The starting design is a 65-residue minibinder of three helices, set against a putative phosphotransferase enzyme family domain protein from Dikarya. Every effect described here comes from computed structures and computed outcomes, with no experimental confirmation.

Target sequence: MAGEVRQPIDVASLERYIDANVPEIKTPIDVKQFGYGQSNPTYLLTSVPTSAKFVLRKKPPGQLLSKTAHKVDREYRIIAALSANTDVAVPKAYCLCEDDAVIGTAFYIMEFLDGRIFEDPSLPDVSVEDRTKMWHDAVRTLAKFHRVSPASINMSNYGKAAGFFNRQLATFATISEAQAQAKDVDTGEPVGKIPHYDDMVAFFKDPASQPRDRSSFVHGDYKIDNVVFHKTEPRVIGILE

Starting binder sequence: SFEDIVKKMKELIKKMLKDAGEKQKKYLFQLMQLIIQMLVQFAPSDDDDEDDEEQIFKLVDVFLQ

Modelled complex:
Amino acid sequence: MAGEVRQPIDVASLERYIDANVPEIKTPIDVKQFGYGQSNPTYLLTSVPTSAKFVLRKKPPGQLLSKTAHKVDREYRIIAALSANTDVAVPKAYCLCEDDAVIGTAFYIMEFLDGRIFEDPSLPDVSVEDRTKMWHDAVRTLAKFHRVSPASINMSNYGKAAGFFNRQLATFATISEAQAQAKDVDTGEPVGKIPHYDDMVAFFKDPASQPRDRSSFVHGDYKIDNVVFHKTEPRVIGILE
Amino acid sequence: SFEDIVKKMKELIKKMLKDAGEKQKKYLFQLMQLIIQMLVQFAPSDDDDEDDEEQIFKLVDVFLQ
Repeated sequence: MAGEVRQPIDVASLERYIDANVPEIKTPIDVKQFGYGQSNPTYLLTSVPTSAKFVLRKKPPGQLLSKTAHKVDREYRIIAALSANTDVAVPKAYCLCEDDAVIGTAFYIMEFLDGRIFEDPSLPDVSVEDRTKMWHDAVRTLAKFHRVSPASINMSNYGKAAGFFNRQLATFATISEAQAQAKDVDTGEPVGKIPHYDDMVAFFKDPASQPRDRSSFVHGDYKIDNVVFHKTEPRVIGILE
Repeated sequence: SFEDIVKKMKELIKKMLKDAGEKQKKYLFQLMQLIIQMLVQFAPSDDDDEDDEEQIFKLVDVFLQ
């Protein structure tokens, strides 16, 4: 989960910024870093006086393309608009800072969702009944996210409609090839492609089987590890990213 | 219709589950996640969204068995 910081940030400067701009967060803060992922560097902030927890995500340092900085800014604005204007379960948004002088790169701070995160989508340590309820609630949450009209919350230029469906189809081929090459431990032979996988892809390639183009928010990576479930109840308390 | 799309997809998924070897079944949950992402894109603002969700739930239940 969160542990030792591997990519240091200027905590004193961050605390000054928080004192001036983010009254919800009481300094001093303790900082830890989440351990993995290909996403932007992510830190757990703990208020020493209150024990309250928050998440900071920042643009990667140095020579990286502005594309990453745009994503951080874009992520925050979508989360903030959804949190403020809808009942979609997303973290509360606290601030976006685009001033590189504070900690070297742009960053934002949002709510820490204190719940259960699962890496295995089969949910092996959960009862069958709870597993069903949890997946149904995850589907409900994603559908609610997609149903938000970007225009209805003044985010018309942040919606994506064209191209995502077909990009996802291209991803299927990449995933299928990696899966097919996984080796059977007992035989040493590749496991092989899931039967009928190409028929599934062909089904979605048929224009009659595709949604209408419209502006919508899309979650580009809706996997079970981006869903936070309640500590004990089989329900979603929020989605990440 | 969306119901027809999901019904056809459920039939295909049942064939995939029937014909998959034990070693291949590990990857079917990853496939479920991708199929869900594809299907939720059919949810325009003026549809009967509770009926659409129910259809997706039925498809998910096929994977969870």

Residues numbered up to 65 are the binder's, and all target residues mentioned are numbered above 100. Binder helix 1 lies along target His196, Met200 and Phe203. Helix 2 runs across the site, meeting Trp135, Leu142, His146, Phe165 and Phe172. A loop passes Arg147, and helix 3 covers the target helix that bears Trp135, His136 and Val139. Each round mutates the baseline, the best design up to that point.

Binding to the target after F42Y is predicted to be unchanged. Phe42, late in helix 2, rests against target Phe165, Ser209, Gln210 and Pro211. Tyrosine keeps these neighbors, reaches Phe204 and hydrogen-bonds to the Ser209 backbone. The new bond may only repay the cost of taking a hydroxyl out of water. The starting design remains the baseline.

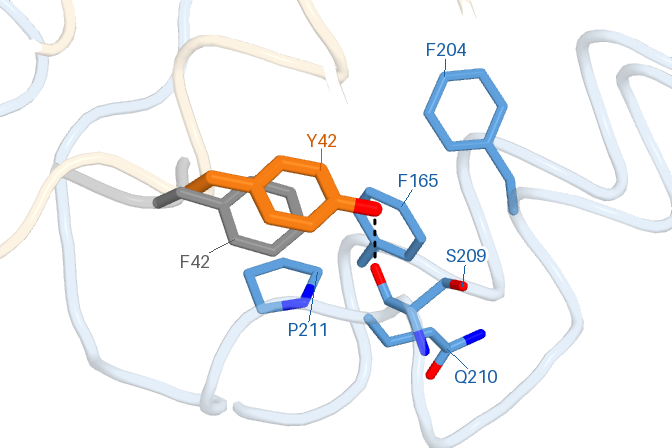
F42Y beside target Phe165, Phe204 and Ser209 to Pro211, with the old side chain in gray, the new one in orange and target residues in blue. The close-ups each come from a single predicted structure, whose polar contacts are dashed; some don't hold up in repeat predictions, and the text doesn't count them.

For the A43W+D49E variant, we expect binding on par with the baseline's. In helix 2, Trp43 leans on target Ala143 but gives up the backbone hydrogen bond that Ala43 makes to Arg214. In the loop, Glu49 preserves the aspartate's salt bridge with Arg147 and adds a backbone hydrogen bond to it. Gains and losses may cancel, and neither mutation is kept.

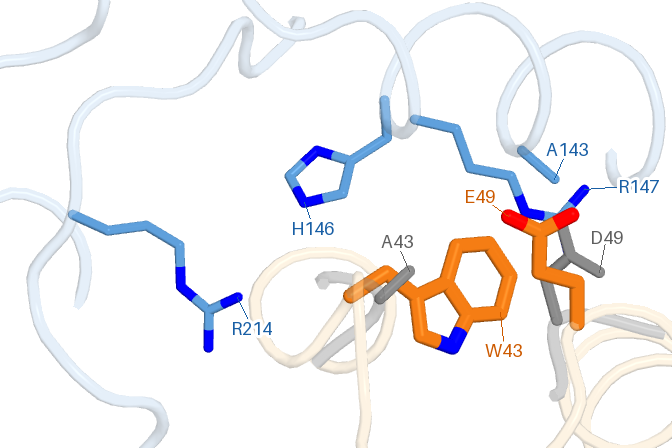
A43W+D49E with target Ala143, His146, Arg147 and Arg214.

With M16Q+Q41M in place, the target is predicted to be engaged as well as by the baseline. Gln16 in helix 1 trades methionine's contact with target Tyr197 for a hydrogen bond to the Pro195 backbone. Met41 in helix 2 touches His146 and Phe164, just as glutamine does. These similarly sized polar and nonpolar side chains appear interchangeable in this pairing, and the baseline stands.

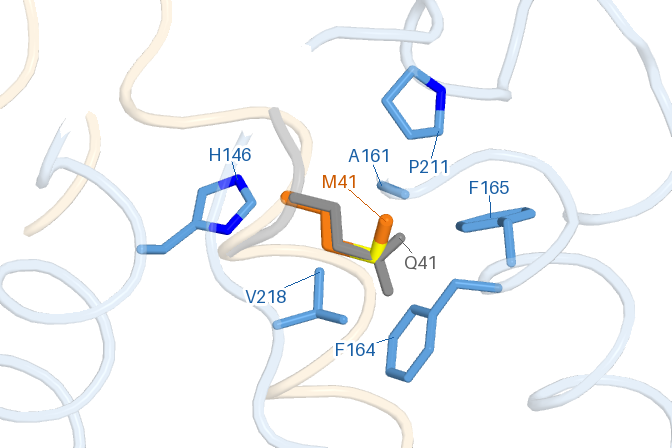
Q41M among target His146, Phe164, Phe165 and Val218.

When L12H+L64Y is put into the binder, predicted affinity holds. His12 in helix 1 stays on target Met200 and shifts from Asp199 to Phe203. At the end of helix 3, Tyr64 hydrogen-bonds to Trp135 and the Pro121 backbone, but loses leucine's contact with Thr132 and its backbone bond to Arg131. The pair seems to rearrange contacts without net benefit and is set aside.

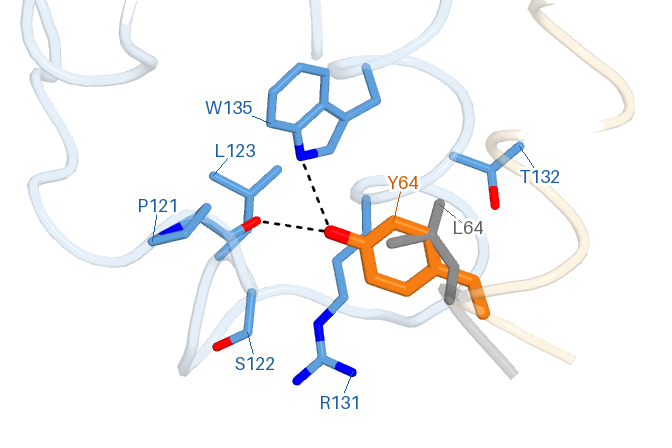
L64Y near target Pro121, Arg131, Thr132 and Trp135.

Given I5Y+D19Q, modelled binding stays level. Both positions lie in helix 1. Tyr5 retains isoleucine's contact with target Phe203 and extends to Ser209. Gln19 still touches Pro195 and hydrogen-bonds to His196, which suggests that this bond does not require aspartate's charge. Neither mutation is carried forward.

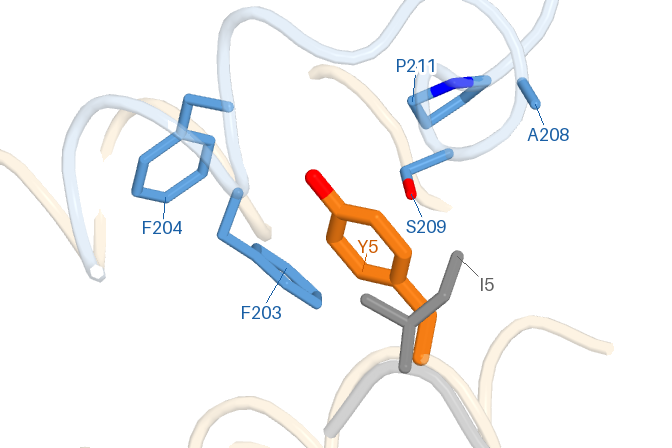
I5Y with target Phe203, Phe204 and Ser209.

With M9I+L31K, the binder is expected to bind just as tightly. Ile9 in helix 1 keeps target Phe203 and Phe204, while Lys31 in helix 2 keeps Tyr197 and gains Ile194, plausibly through the nonpolar stem of its side chain. Both positions lose Met200, but binder Met16 moves onto it and may compensate. The baseline is retained.

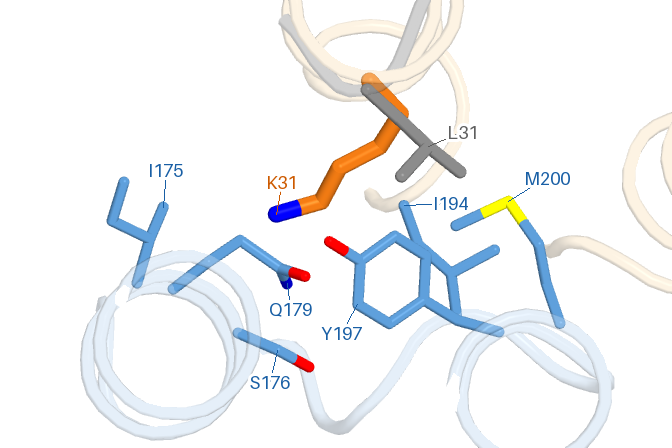
L31K beside target Ile194, Tyr197 and Met200.

Binding after D48Y is predicted to be unchanged. Asp48 in the loop has no lasting contact with the target, whereas tyrosine settles on Ala143. Elsewhere, binder Gln41 gains contacts around Leu142 and His219, while Phe29, Ile36 and Phe57 lose their contacts with Pro121, Val139 and Arg140, respectively. These shifts may offset one another, and the mutation is not adopted in this round.

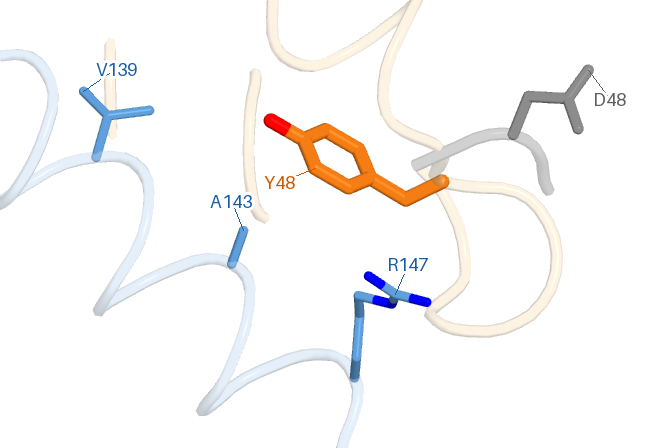
D48Y near target Val139, Ala143 and Arg147, with the old binder overlaid on the new pose.

For the V40Y+V60M variant, we expect weaker binding than the baseline's. Val40 in helix 2 nestles against target Leu142, Ala143 and His146. Tyrosine loses Leu142 and His146, although it gains Val139 and a backbone bond to Arg214, and nearby Gln37 loses its bond to the Tyr222 backbone. Met60 in helix 3 spreads from Trp135 to His136 and Val139. Crowding at position 40 is a plausible cause, though Met60 cannot be excluded. Both mutations are discarded.

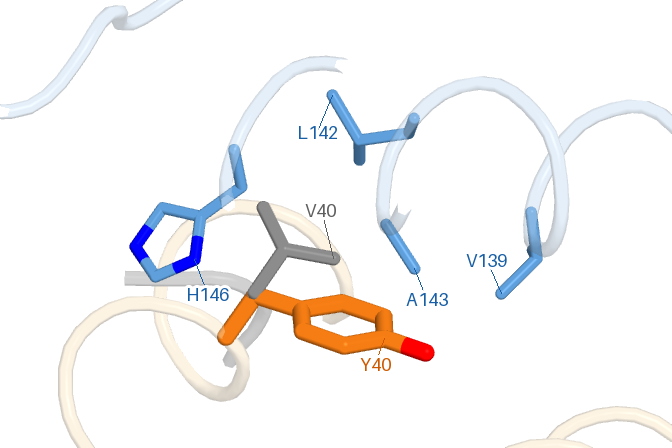
V40Y against target Val139, Leu142, Ala143 and His146.

With M38L+L64F in place, the target is predicted to be engaged better than by the baseline. Position 38 in helix 2 occupies a largely aromatic pocket of target Phe165, Gln168, Phe172 and Phe204. Leucine keeps these contacts, dropping only Leu169, and is less flexible than methionine. Phe64 lies on Arg131, Thr132 and Trp135 and adds Ser122, though without leucine's backbone bond. Unlike the earlier tyrosine, it preserves the Thr132 contact. Better nonpolar fit may explain the gain, but the credit cannot be divided. This variant becomes the baseline.

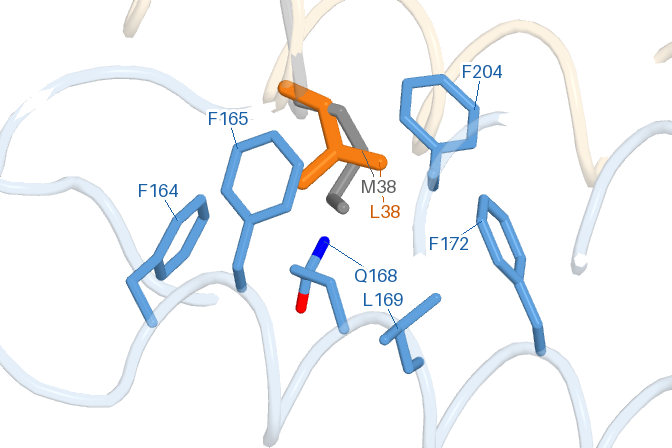
M38L among target Phe165, Gln168, Leu169, Phe172 and Phe204.

When F29E+I36M is put into the binder, predicted affinity falls sharply. Both positions are in helix 2. Phe29 covers target Pro121 and Ser122, whereas glutamate loses Ser122 and brings a negative charge close to Asp120. Met36 touches Trp135 and Val139 as isoleucine does, although binder Met32 comes away from Trp135. Charge repulsion and loss of the ring are the likelier causes, but neither mutation is tested alone. The pair is rejected.

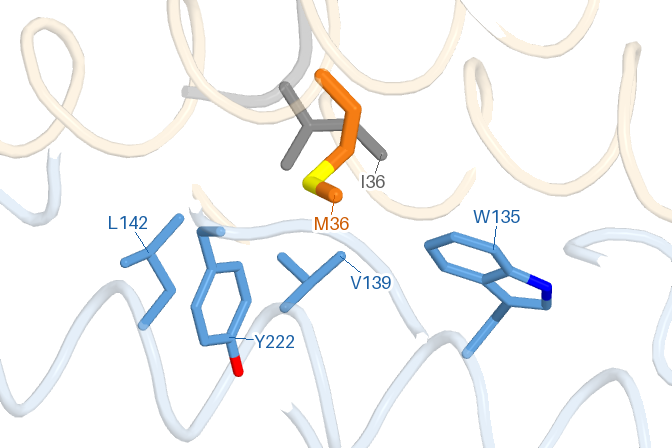
I36M with target Trp135, Val139, Leu142 and Tyr222.

Given Q37N+V40T, modelled binding rises. In helix 2, Gln37 hydrogen-bonds to target Gln168 and the Tyr222 backbone. The shorter asparagine instead touches Leu142 and bonds to the His219 backbone, while binder Gln41 takes over Gln168. Thr40 keeps valine's shape and its contacts with Leu142 and Ala143, and adds side-chain and backbone hydrogen bonds to His146. Compact polar residues appear to suit this spot as a pair, even though binder Lys23 loses its salt bridges to Asp184 and Asp186. Both mutations enter the baseline.

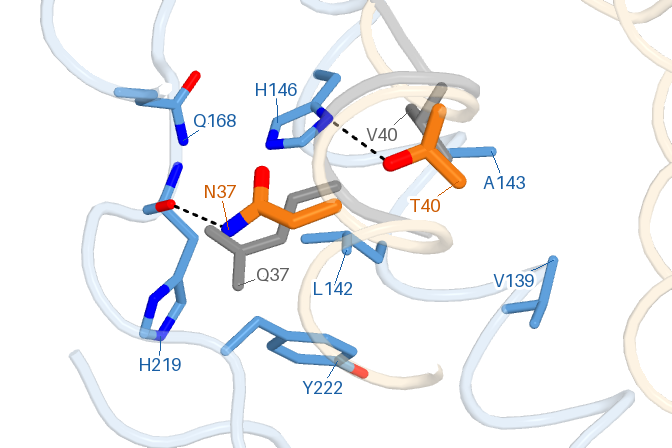
Q37N+V40T with target Leu142, Ala143, His146, Gln168, His219 and Tyr222.

With A43V+F57Y, the binder is expected to bind just as tightly. Val43 makes firmer contact with target Arg214, which alanine only grazes in this baseline. Tyr57 in helix 3 lies on His136 and Val139 as phenylalanine does, with no partner evident for its hydroxyl. These small changes seem to add little, and neither is kept.

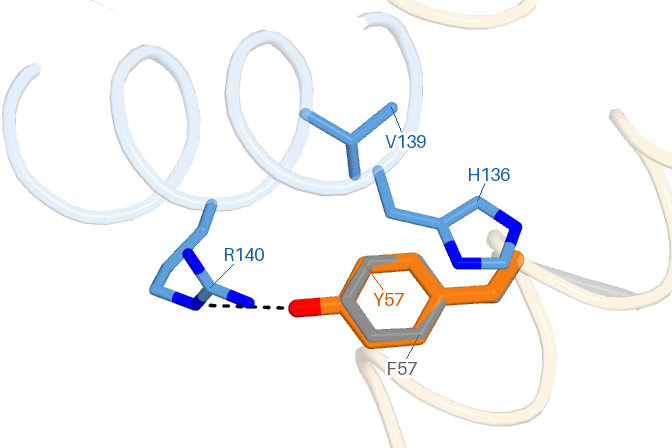
F57Y beside target His136, Val139 and Arg140.

Binding after D48Y, now on the updated baseline, is predicted to be improved. Tyrosine again replaces an aspartate that has no stable partner and rests on target Ala143. This time the losses seen in round 7 do not recur, although binder Leu34 leaves Ile175. Gln41 gains a backbone bond to His146, and Leu12 and Met16 gain His196 and Tyr197, respectively. The ring's value apparently depends on how the rest of the binder is seated. D48Y joins the baseline.

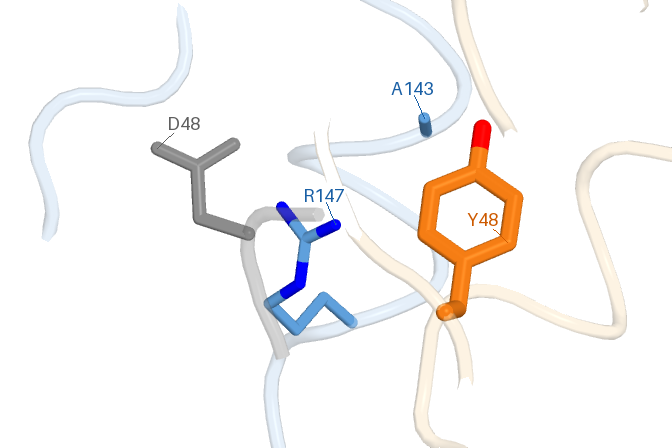
D48Y with target Ala143 and Arg147, the old binder overlaid on the new pose.

For the D19P+L38V variant, we expect weaker binding than the baseline's. Pro19 still touches target Pro195 but loses aspartate's hydrogen bond to His196, and proline can also distort a helix. Val38 keeps the pocket's phenylalanines but no longer reaches Gln168 or Leu169, both of which leucine touches in this baseline. The lost bond, an underfilled pocket or both could be responsible. The pair is dropped.

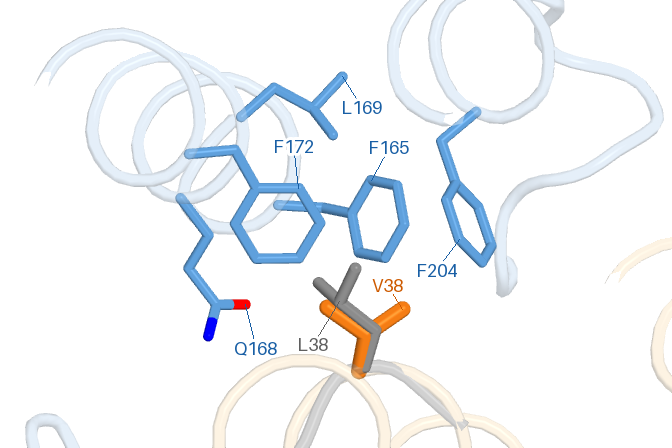
L38V among target Phe165, Gln168, Leu169, Phe172 and Phe204.

With I5V+S45R in place, the target is predicted to be engaged as well as by the baseline. Val5 keeps target Phe203 and Ser209 and adds Phe204, so position 5 seems tolerant of different sizes. In the loop, Ser45 only brushes Arg214, while Arg45 forms a backbone bond to Arg147 that makes no use of its charge. The baseline does not change.

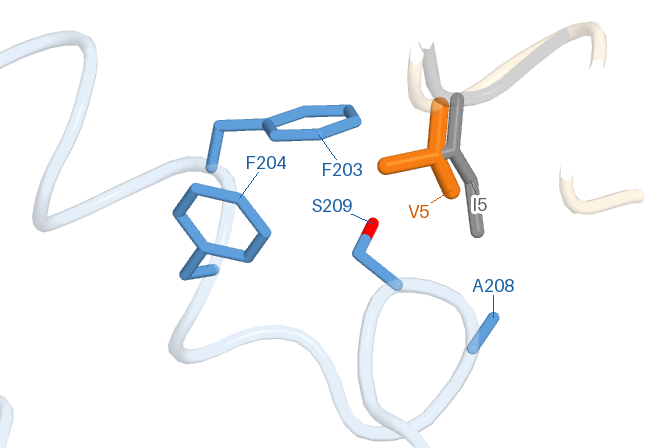
I5V near target Phe203, Phe204, Ala208 and Ser209.

When F57Y alone is put into the binder, predicted affinity holds. Either ring lies on target His136 and Val139, and the backbone bond to His136 persists. As in round 12, the hydroxyl finds no target partner, suggesting that the ring does the work. Phe57 stays.

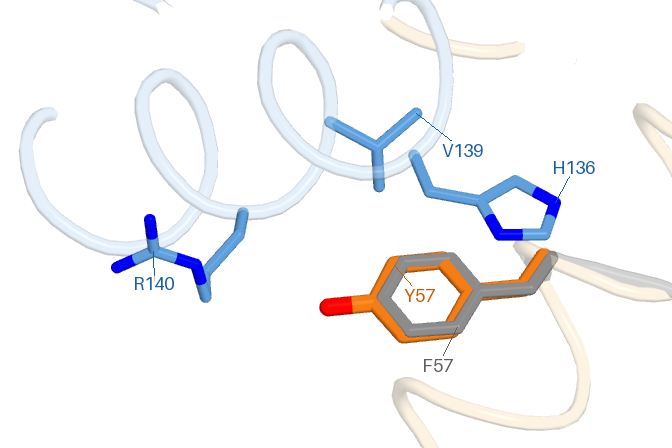
F57Y against target His136, Val139 and Arg140.

Given F42G, modelled binding drops. Phe42 lies against target Gln210 and Pro211, whereas glycine scarcely reaches Pro211, and binder Leu39 loses Phe204 as well. Glycine also favors a helix less. Since tyrosine is tolerated here, this single mutation suggests that a substantial side chain is needed to cover the target loop. Phe42 is retained.

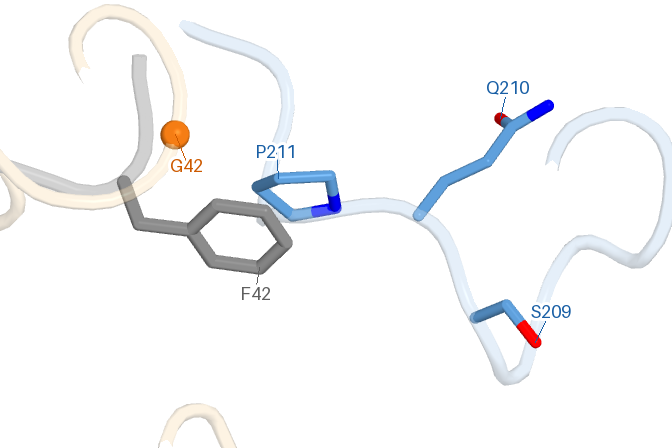
F42G beside target Ser209, Gln210 and Pro211.

With D19E+L34Y, the binder is expected to bind just as tightly. Glu19 preserves the contacts with target Pro195 and His196, including the hydrogen bond, as glutamine largely does in round 5. Tyr34 in helix 2 keeps leucine's contact with Phe172 and adds Ile175, while binder Met16 loses Tyr197. The extra bulk brings no evident benefit, and the baseline stands.

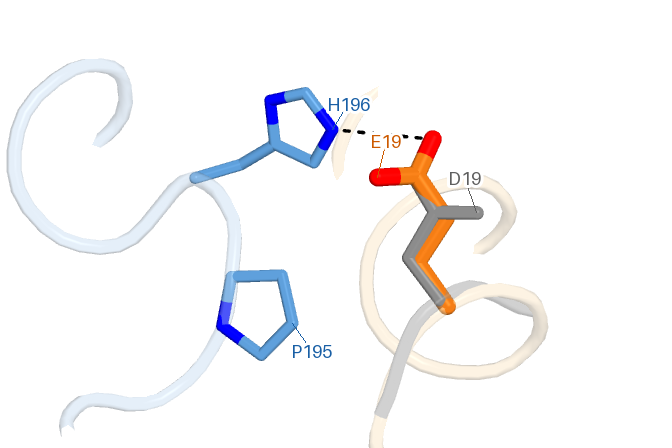
D19E with target Pro195 and His196.

The best design overall is the one from round 13, carrying Q37N+M38L+V40T+D48Y+L64F. It is predicted to bind far better than the starting design, and its interface is modelled with confidence.

Final binder sequence: SFEDIVKKMKELIKKMLKDAGEKQKKYLFQLMQLIINLLTQFAPSDDYDEDDEEQIFKLVDVFFQ

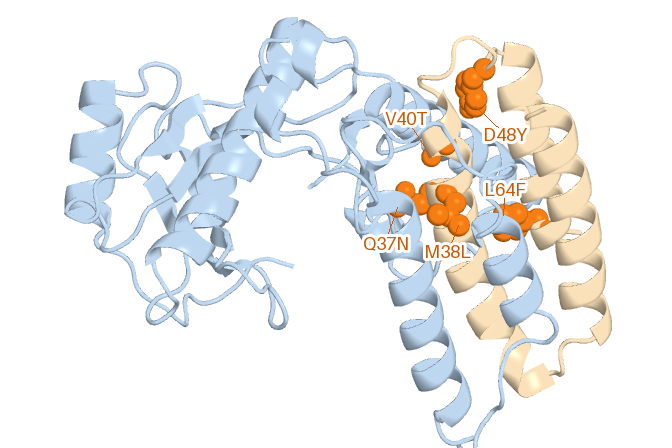
The whole final complex, with the target in pale blue, the binder in pale orange and the side chains that differ from the start as orange spheres.

For this target, the predictions favor an interface built around binder helix 2. They favor leucine at position 38 in the pocket of target Phe165, Phe172 and Phe204, and an aromatic ring at 42 over Gln210 and Pro211. Between these nonpolar contacts and the Leu142 surface, they favor compact polar residues, with Asn37 bonding to the His219 backbone and Thr40 to His146. Around this center, the best model places Phe29 on Pro121 and Ser122, Phe64 against Arg131 and Trp135, and Tyr48 on Ala143, the last helping only after the other mutations are present. Helix 1 tolerates more variety, provided it keeps mostly nonpolar cover on Met200 and Phe203 and, apparently, a hydrogen-bonding side chain at 19 for His196.

The predictions disfavor glycine at 42. They also count against a negative charge at 29 near Asp120, a bulky ring at 40, valine at 38 and proline at 19, although each of these, like the favored changes at 37, 38, 40 and 64, is seen only alongside a second mutation. Adding a hydroxyl to the ring at 42 or 57 brings no predicted gain.